Designing a minibinder against a Macrococcus DUF1033 family protein

Our target was a DUF1033 family protein from Macrococcus, possibly a single domain of it: MFQIKIMRADYEGWWLFEDWQEKVVLTKTFETRAEFMAGYQKQLIDLRQQYPNEVIGKYNIHAFYKNCELEFCEECDEDVQIYHSVIPLENGDVLQDGKLCKCIN

We began with this 75-residue minibinder: GPPKKLKVKVFMPGPSLEAKAEAEAFVRQLLKSKDVKAWKAGELTKAQVKALAEAKIEKFKATLDEPVTLTVTVN

Modelled complex:
Amino acid sequence: MFQIKIMRADYEGWWLFEDWQEKVVLTKTFETRAEFMAGYQKQLIDLRQQYPNEVIGKYNIHAFYKNCELEFCEECDEDVQIYHSVIPLENGDVLQDGKLCKCIN
Amino acid sequence: GPPKKLKVKVFMPGPSLEAKAEAEAFVRQLLKSKDVKAWKAGELTKAQVKALAEAKIEKFKATLDEPVTLTVTVN
Repeated sequence: MFQIKIMRADYEGWWLFEDWQEKVVLTKTFETRAEFMAGYQKQLIDLRQQYPNEVIGKYNIHAFYKNCELEFCEECDEDVQIYHSVIPLENGDVLQDGKLCKCIN
Repeated sequence: GPPKKLKVKVFMPGPSLEAKAEAEAFVRQLLKSKDVKAWKAGELTKAQVKALAEAKIEKFKATLDEPVTLTVTVN
């Protein structure tokens, strides 16, 4: 079973802090690797159309943002950048760099 | 009375930019955590929220390759 989870958080999704799944706003599920890889590429293409900024970090996880999408963090006394990150999973485990095929990179 | 506030000081000797960014992001999540919100709502004691924060800090420290000291202060 393959999944794509979209996180909305005030950090890039590749940090995967303990409660990162609480920031998930959308989950897509695929039965086959072929369907997953097509869906993953489509998800990246769709986000590139919506967001001008894309950064790639640990585990080859992609995070998308726009400069004006900030949230005030009262606890931090500052505005913090919001990121939308695409998290790929296989059988509940985050797929890391060496487990993704080249067409996902 | 003074407002309830949890603070976390970060000390890292000579950190990489990546490790510093990760630690700063972690602290934001801790400050915004459900435990801190529960404490502000009167559902946890000062001692309870401090212990929960310190437990999360120890788990986080175990994931870093660089030394870090995170010090919790609770009003």

Every structure and every change in binding here was predicted by computer, and none was measured.

When the first variant took the binder's lysine 59 to arginine, predicted binding strengthened. From helix 3, the lysine had formed a salt bridge with the target's Glu18. Arginine kept the bridge and also lay against that glutamate, probably helped by its broad, flat charged group. This became the running best.

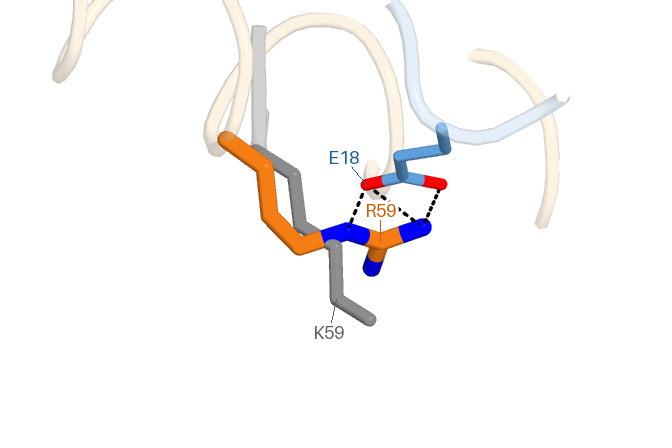
Lysine 59 to arginine beside the target's Glu18, with the old side chain gray, the new one orange and target residues blue, as in all the close-ups. Only one of the repeated predictions is pictured each time, with dashes for its possible hydrogen bonds; the discussion ignores those that don't recur across predictions.

Changing alanine 25 to glycine, in helix 1, was classed as sharply reducing predicted affinity. The alanine's methyl group had rested on the target's Phe17, and without it the model could not place the binder reliably. Glycine probably both left a gap and loosened the helix.

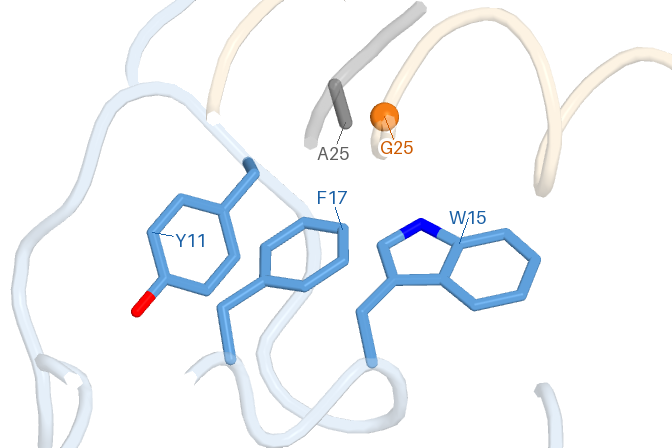
Alanine 25 to glycine, with the target's Tyr11, Trp15 and Phe17.

Following lysine 32 to isoleucine, also in helix 1, computed binding fell steeply. The lysine had paired with the target's Asp10 and touched Cys73 and Glu75. The variant had no dependable docking, plausibly because a branched hydrocarbon offers those acids no charge.

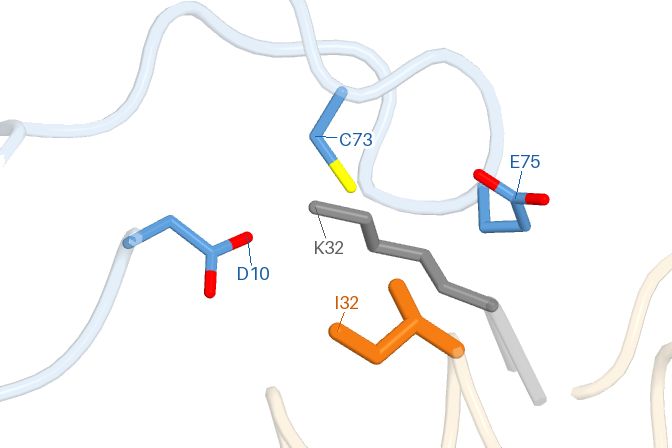
Lysine 32 to isoleucine, with the target's Asp10, Cys73 and Glu75.

Now, when it came to phenylalanine 26 to tyrosine, predicted binding got worse. Either ring reached from helix 1 to the target's Phe17, but elsewhere the binder's Lys34 lost a salt bridge to the target's Glu22. The contacts don't tell us how one added hydroxyl would do that.

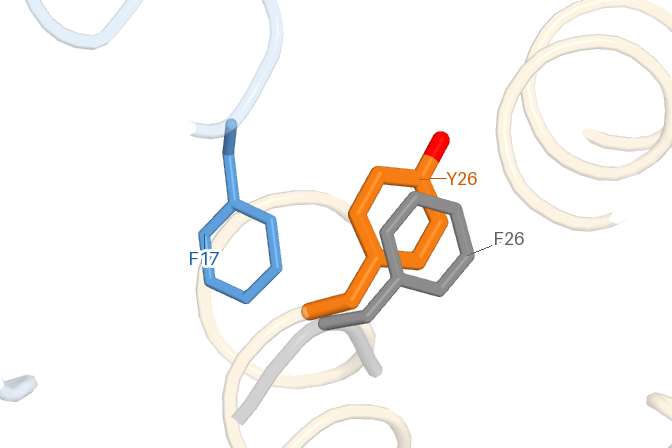
Phenylalanine 26 to tyrosine, with the target's Phe17.

For arginine 59 to histidine, the calculation gave weaker binding. The arginine's salt bridge and packing with the target's Glu18 disappeared, and histidine found no lasting partner. Being shorter and mostly uncharged, it presumably could not do what lysine and arginine both had.

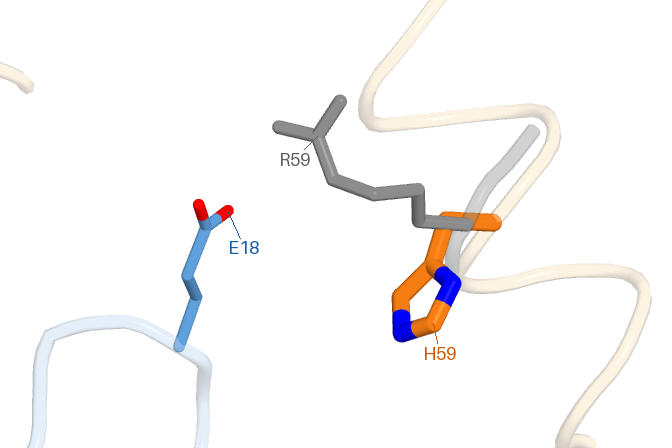
Arginine 59 to histidine, with the target's Glu18.

Against the running best, the lysine 56 to aspartate variant lost heavily on predicted affinity. This helix 3 lysine had only grazed the target's Glu18, yet with aspartate the model settled on no clear complex. Even a marginal position can matter, it seems, if it brings negative charge toward an acid.

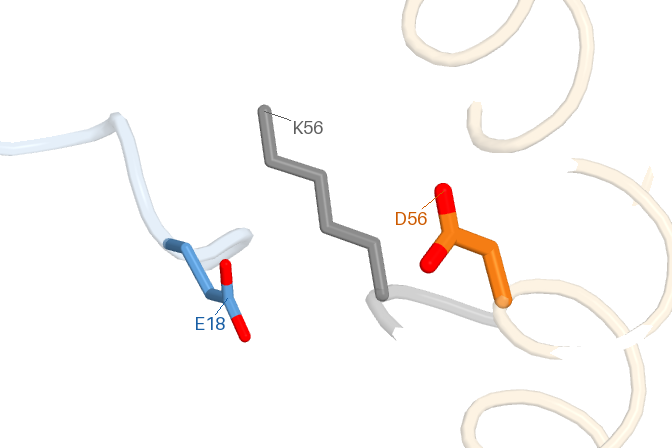
Lysine 56 to aspartate, with the target's Glu18.

When we took glutamine 29 to glutamate, in helix 1, the modelled interaction weakened drastically. Glutamine had hydrogen-bonded to the target's Asp10 and leaned on Tyr11 and Phe17. Glutamate has nearly the same shape, but swaps a hydrogen-bond donor for a charge that likely repelled Asp10. No trustworthy arrangement emerged.

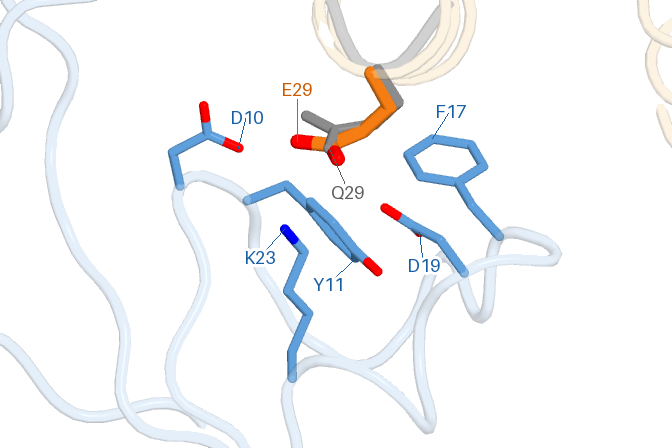
Glutamine 29 to glutamate, laid onto the earlier design's pose, with the target's Asp10, Tyr11, Phe17, Asp19 and Lys23.

The prediction for the binder's glutamate 22 to aspartate was a large drop in affinity. From helix 1, glutamate had lain across the target's Trp15 and Phe17 and bridged to Lys58. Aspartate kept the charge, yet the binder's placement became uncertain, which suggests that the extra carbon's reach mattered.

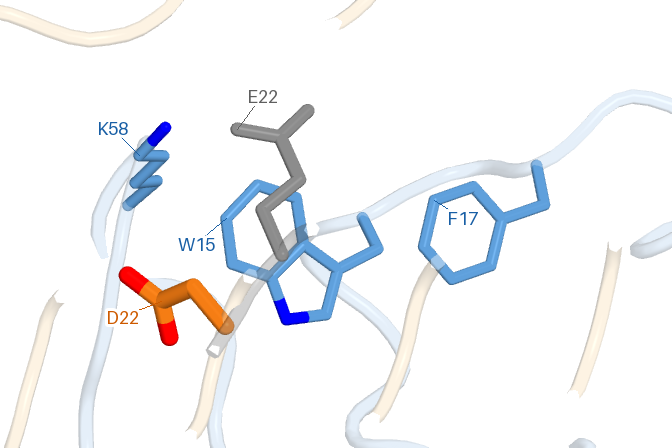
Glutamate 22 to aspartate, with the target's Trp15, Phe17 and Lys58.

After arginine 28 to glutamate, predicted binding was greatly reduced. This helix 1 arginine had held the target's Asp10 by a salt bridge and a backbone hydrogen bond, while touching Cys73, Cys76 and Val80. The variant had no convincing fit, probably because a shorter, negative side chain now faced an acidic patch.

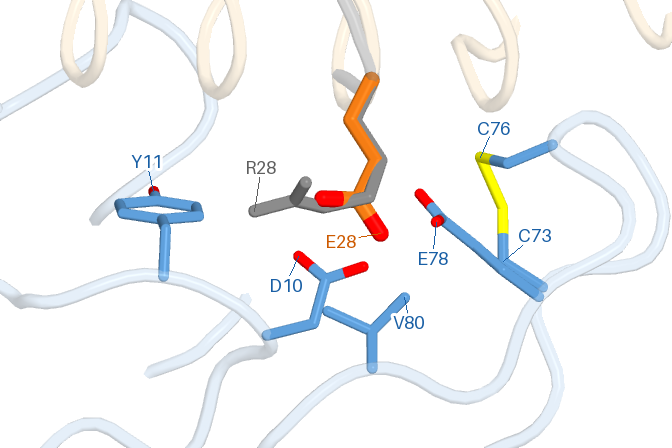
Arginine 28 to glutamate, laid onto the earlier design's pose, with the target's Asp10, Tyr11, Cys73, Cys76, Glu78 and Val80.

As for the binder's glutamate 18 to aspartate, computed binding got worse. The glutamate, in helix 1, had rested against the target's Trp15 and Lys58, whereas aspartate only brushed Trp15. As at position 22, the same charge on a shorter arm apparently fell short.

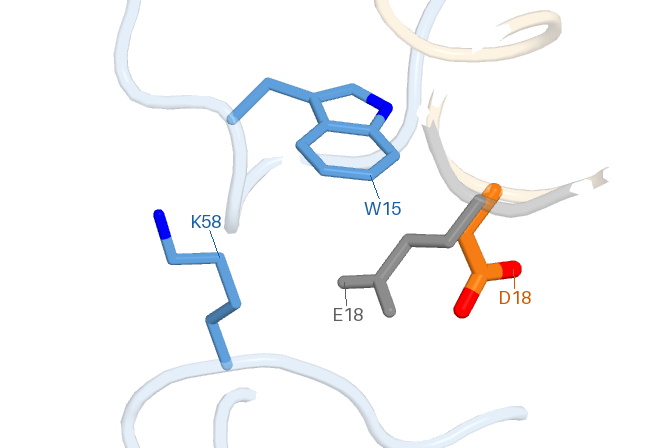
Glutamate 18 to aspartate, with the target's Trp15 and Lys58.

Leucine 31 to aspartate came out of the calculation with far weaker binding. Leucine had reached from helix 1 to the target's Glu75, and with aspartate the model found no secure position for the binder. The substitution probably traded useful packing for repulsion between acids.

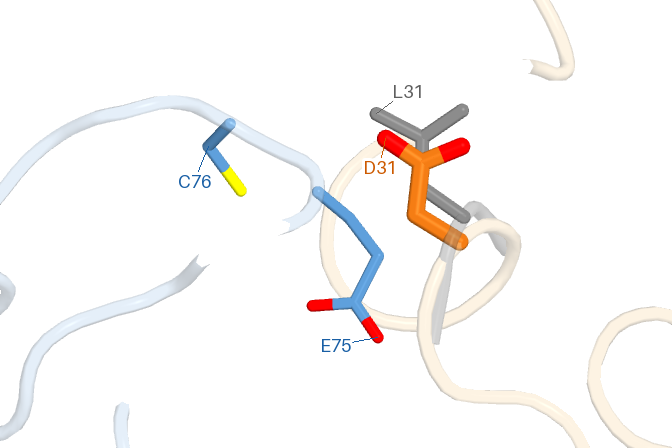
Leucine 31 to aspartate, laid onto the earlier design's pose, with the target's Glu75 and Cys76.

Against the running best, glutamine 29 to tyrosine won on predicted affinity. Tyrosine gave up the hydrogen bond to the target's Asp10, but stayed against Tyr11 and Phe17 and extended to Glu18, hydrogen-bonding to its backbone. Around it, the binder's Ala25 gained the target's Trp15, and Lys5 bonded to the backbone of the target's Glu74. The binder's Arg28 now lay against Asp10, though it lost that salt bridge and its contacts with Cys76 and Val80. A ring among the target's rings, with a polar tip, seemingly outweighed those losses. We carried Tyr29 forward alongside Arg59.

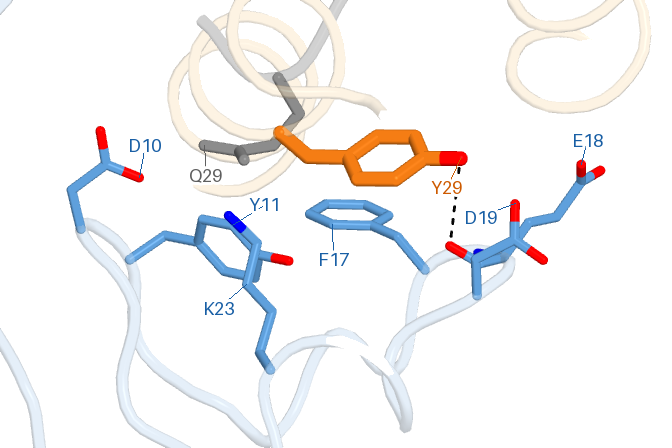
Glutamine 29 to tyrosine, with the target's Asp10, Tyr11, Phe17, Glu18, Asp19 and Lys23.

With isoleucine 57 to valine applied, predicted binding stayed about the same. Neither side chain, on helix 3, consistently met the target. The binder's Arg28 shifted from the backbone of the target's Asp10 toward Glu78 and Val80, and Arg59 lost some packing, with no clear net effect. We kept isoleucine.

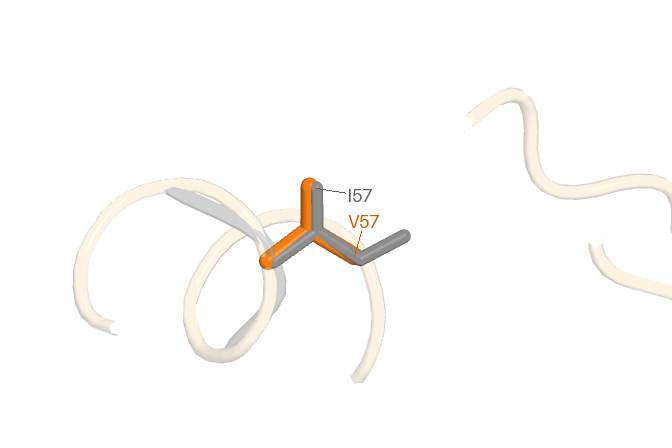
Isoleucine 57 to valine, with no target residue near enough to draw.

Tyrosine 29 to arginine was rated as strongly reducing predicted affinity. Tyrosine had fitted against the target's Tyr11, Phe17 and Glu18, and with arginine the model could not dock the binder with any certainty. Despite the acids nearby, this spot appeared to prefer a neutral ring to either charge.

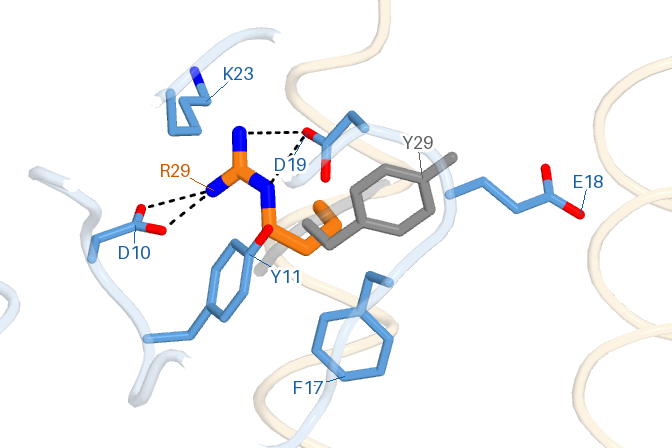
Tyrosine 29 to arginine, with the target's Asp10, Tyr11, Phe17, Glu18, Asp19 and Lys23.

Following lysine 56 to arginine, computed binding was enhanced. Lysine had only skimmed the target's Glu18 and Asp19, but arginine formed salt bridges with both, although the binder's Lys34 lost touch with the target's Glu22. Arginine's longer reach and spread-out positive charge probably suited this acidic loop, where aspartate had fared so badly. Arg56 joined Tyr29 and Arg59 in the running best.

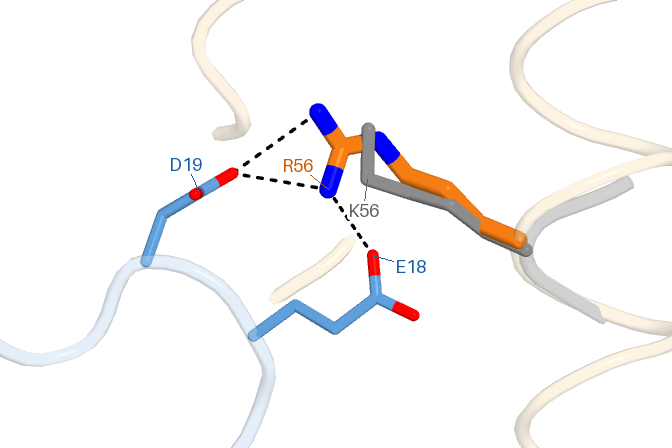
Lysine 56 to arginine, with the target's Glu18 and Asp19.

Now, with arginine 28 to asparagine, predicted binding got much worse. Arginine had been touching the target's Asp10 and Val80 and pairing with Glu78, while asparagine held on to nothing. The whole binder shifted. Its Glu22 gained the target's Lys58 and its Lys37 met Glu75, but helix 1 lost contacts with Trp15 and Phe17. Together with the glutamate result, this suggested that a long, positive side chain here anchored the helix.

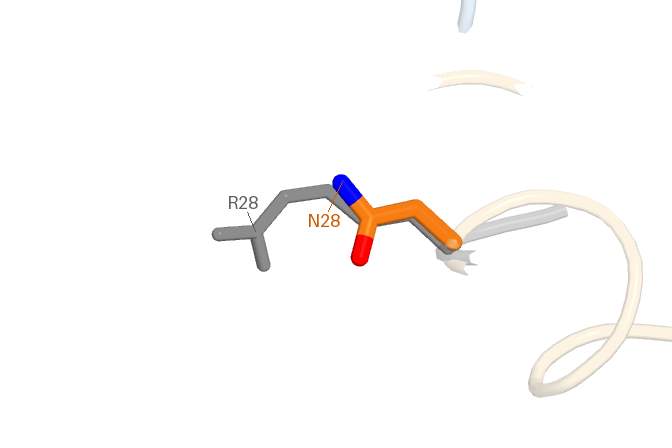
Arginine 28 to asparagine, with the old binder laid onto the new pose and no target residue near enough to draw.

For tyrosine 29 back to glutamine, the model computed much weaker binding. Glutamine still touched the target's Tyr11 and Phe17, but the packing and backbone hydrogen bond with Glu18 were gone. The binder's Arg28 regained its bridge to the target's Asp10, while Lys32 lost packing there and both Ala21 and Ala25 came away from Trp15. So tyrosine may have helped seat the neighbouring turns of the helix too.

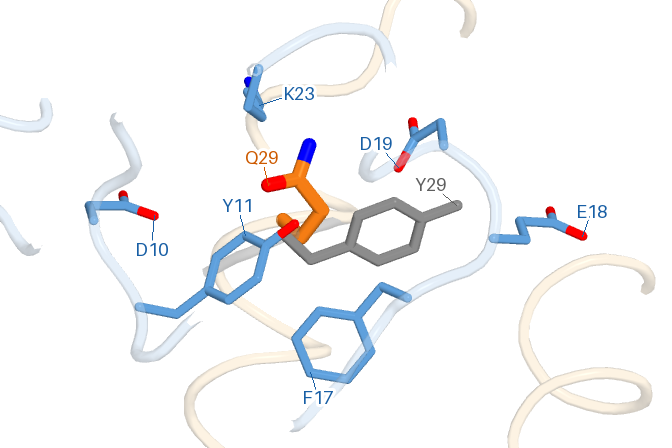
Tyrosine 29 to glutamine, with the target's Asp10, Tyr11, Phe17, Glu18, Asp19 and Lys23.

Against the running best, which now carried Arg56, tyrosine 29 to arginine again lost badly on predicted affinity. With the ring removed from the target's Tyr11, Phe17 and Glu18, the complex was once more poorly defined. The added salt bridges from helix 3 evidently could not compensate.

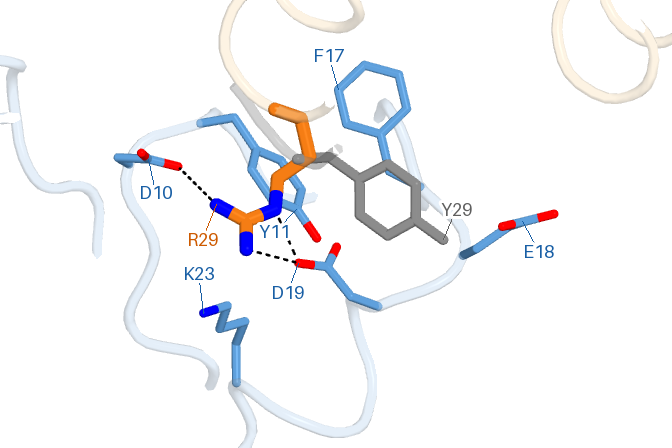
Tyrosine 29 to arginine in the Arg56 design, with the target's Asp10, Tyr11, Phe17, Glu18, Asp19 and Lys23.

When alanine 25 to arginine was applied, predicted binding weakened sharply. Arginine kept alanine's contacts with the target's Tyr11, Trp15 and Phe17, and even added a salt bridge to Glu12. Further along, the binder's Arg28 picked up the target's Cys76, and Lys32 moved to Glu75, losing its packing with Asp10 and its bridge to Glu71. The contacts only partly explain so large a drop, but the bulk may have strained a snug site. With glycine also poor, alanine looked about the right size.

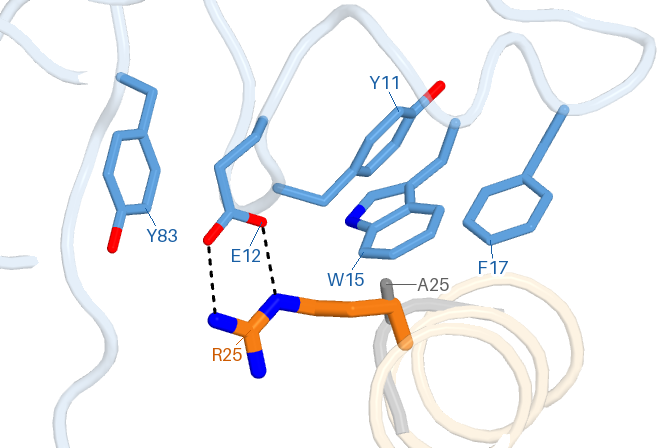
Alanine 25 to arginine, with the target's Tyr11, Glu12, Trp15, Phe17 and Tyr83.

The best design overall therefore carried three substitutions: glutamine 29 to tyrosine, lysine 56 to arginine and lysine 59 to arginine. It was predicted to bind far better than the starting design, and its interface was modelled with confidence.

Here is its sequence: GPPKKLKVKVFMPGPSLEAKAEAEAFVRYLLKSKDVKAWKAGELTKAQVKALAEARIERFKATLDEPVTLTVTVN

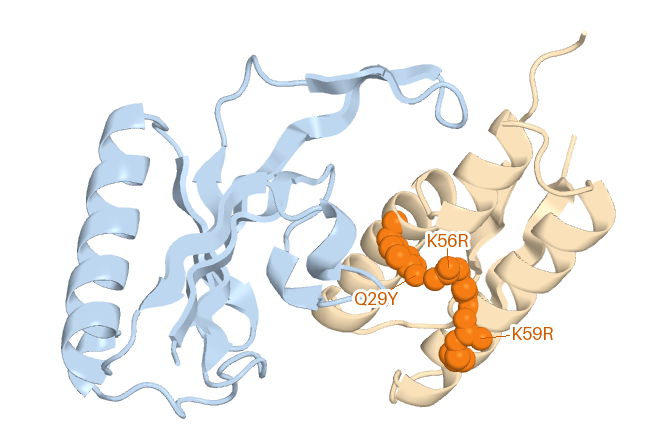
The whole final complex, with the target pale blue, the binder pale orange and the side chains that differ from the start as orange spheres.

So what did this target want? The predictions favored a close fit of helix 1 against the target's aromatic Tyr11, Trp15 and Phe17. On the binder, that meant a small alanine at 25, phenylalanine at 26, glutamate's full length at 18 and 22, and at 29 a tyrosine able to reach the backbone of the target's Glu18.

Around that patch, they favored long, positive side chains facing the target's acids: Arg28 and Lys32 toward Asp10, Glu71 and Glu78, and arginine over lysine at 56 and 59, by the loop holding Glu18 and Asp19. The binder's Leu31 supplied packing against the target's Glu75, while position 57 tolerated a modest trim.

They disfavored acids at binder positions 28, 29, 31 and 56, loss of the positive charge at 28, 32 or 59, and shorter side chains at 18 and 22. Nor did the target's acidity make positive charge welcome everywhere, since arginine at 25 or 29, among the aromatic rings, was predicted to cost a great deal of affinity.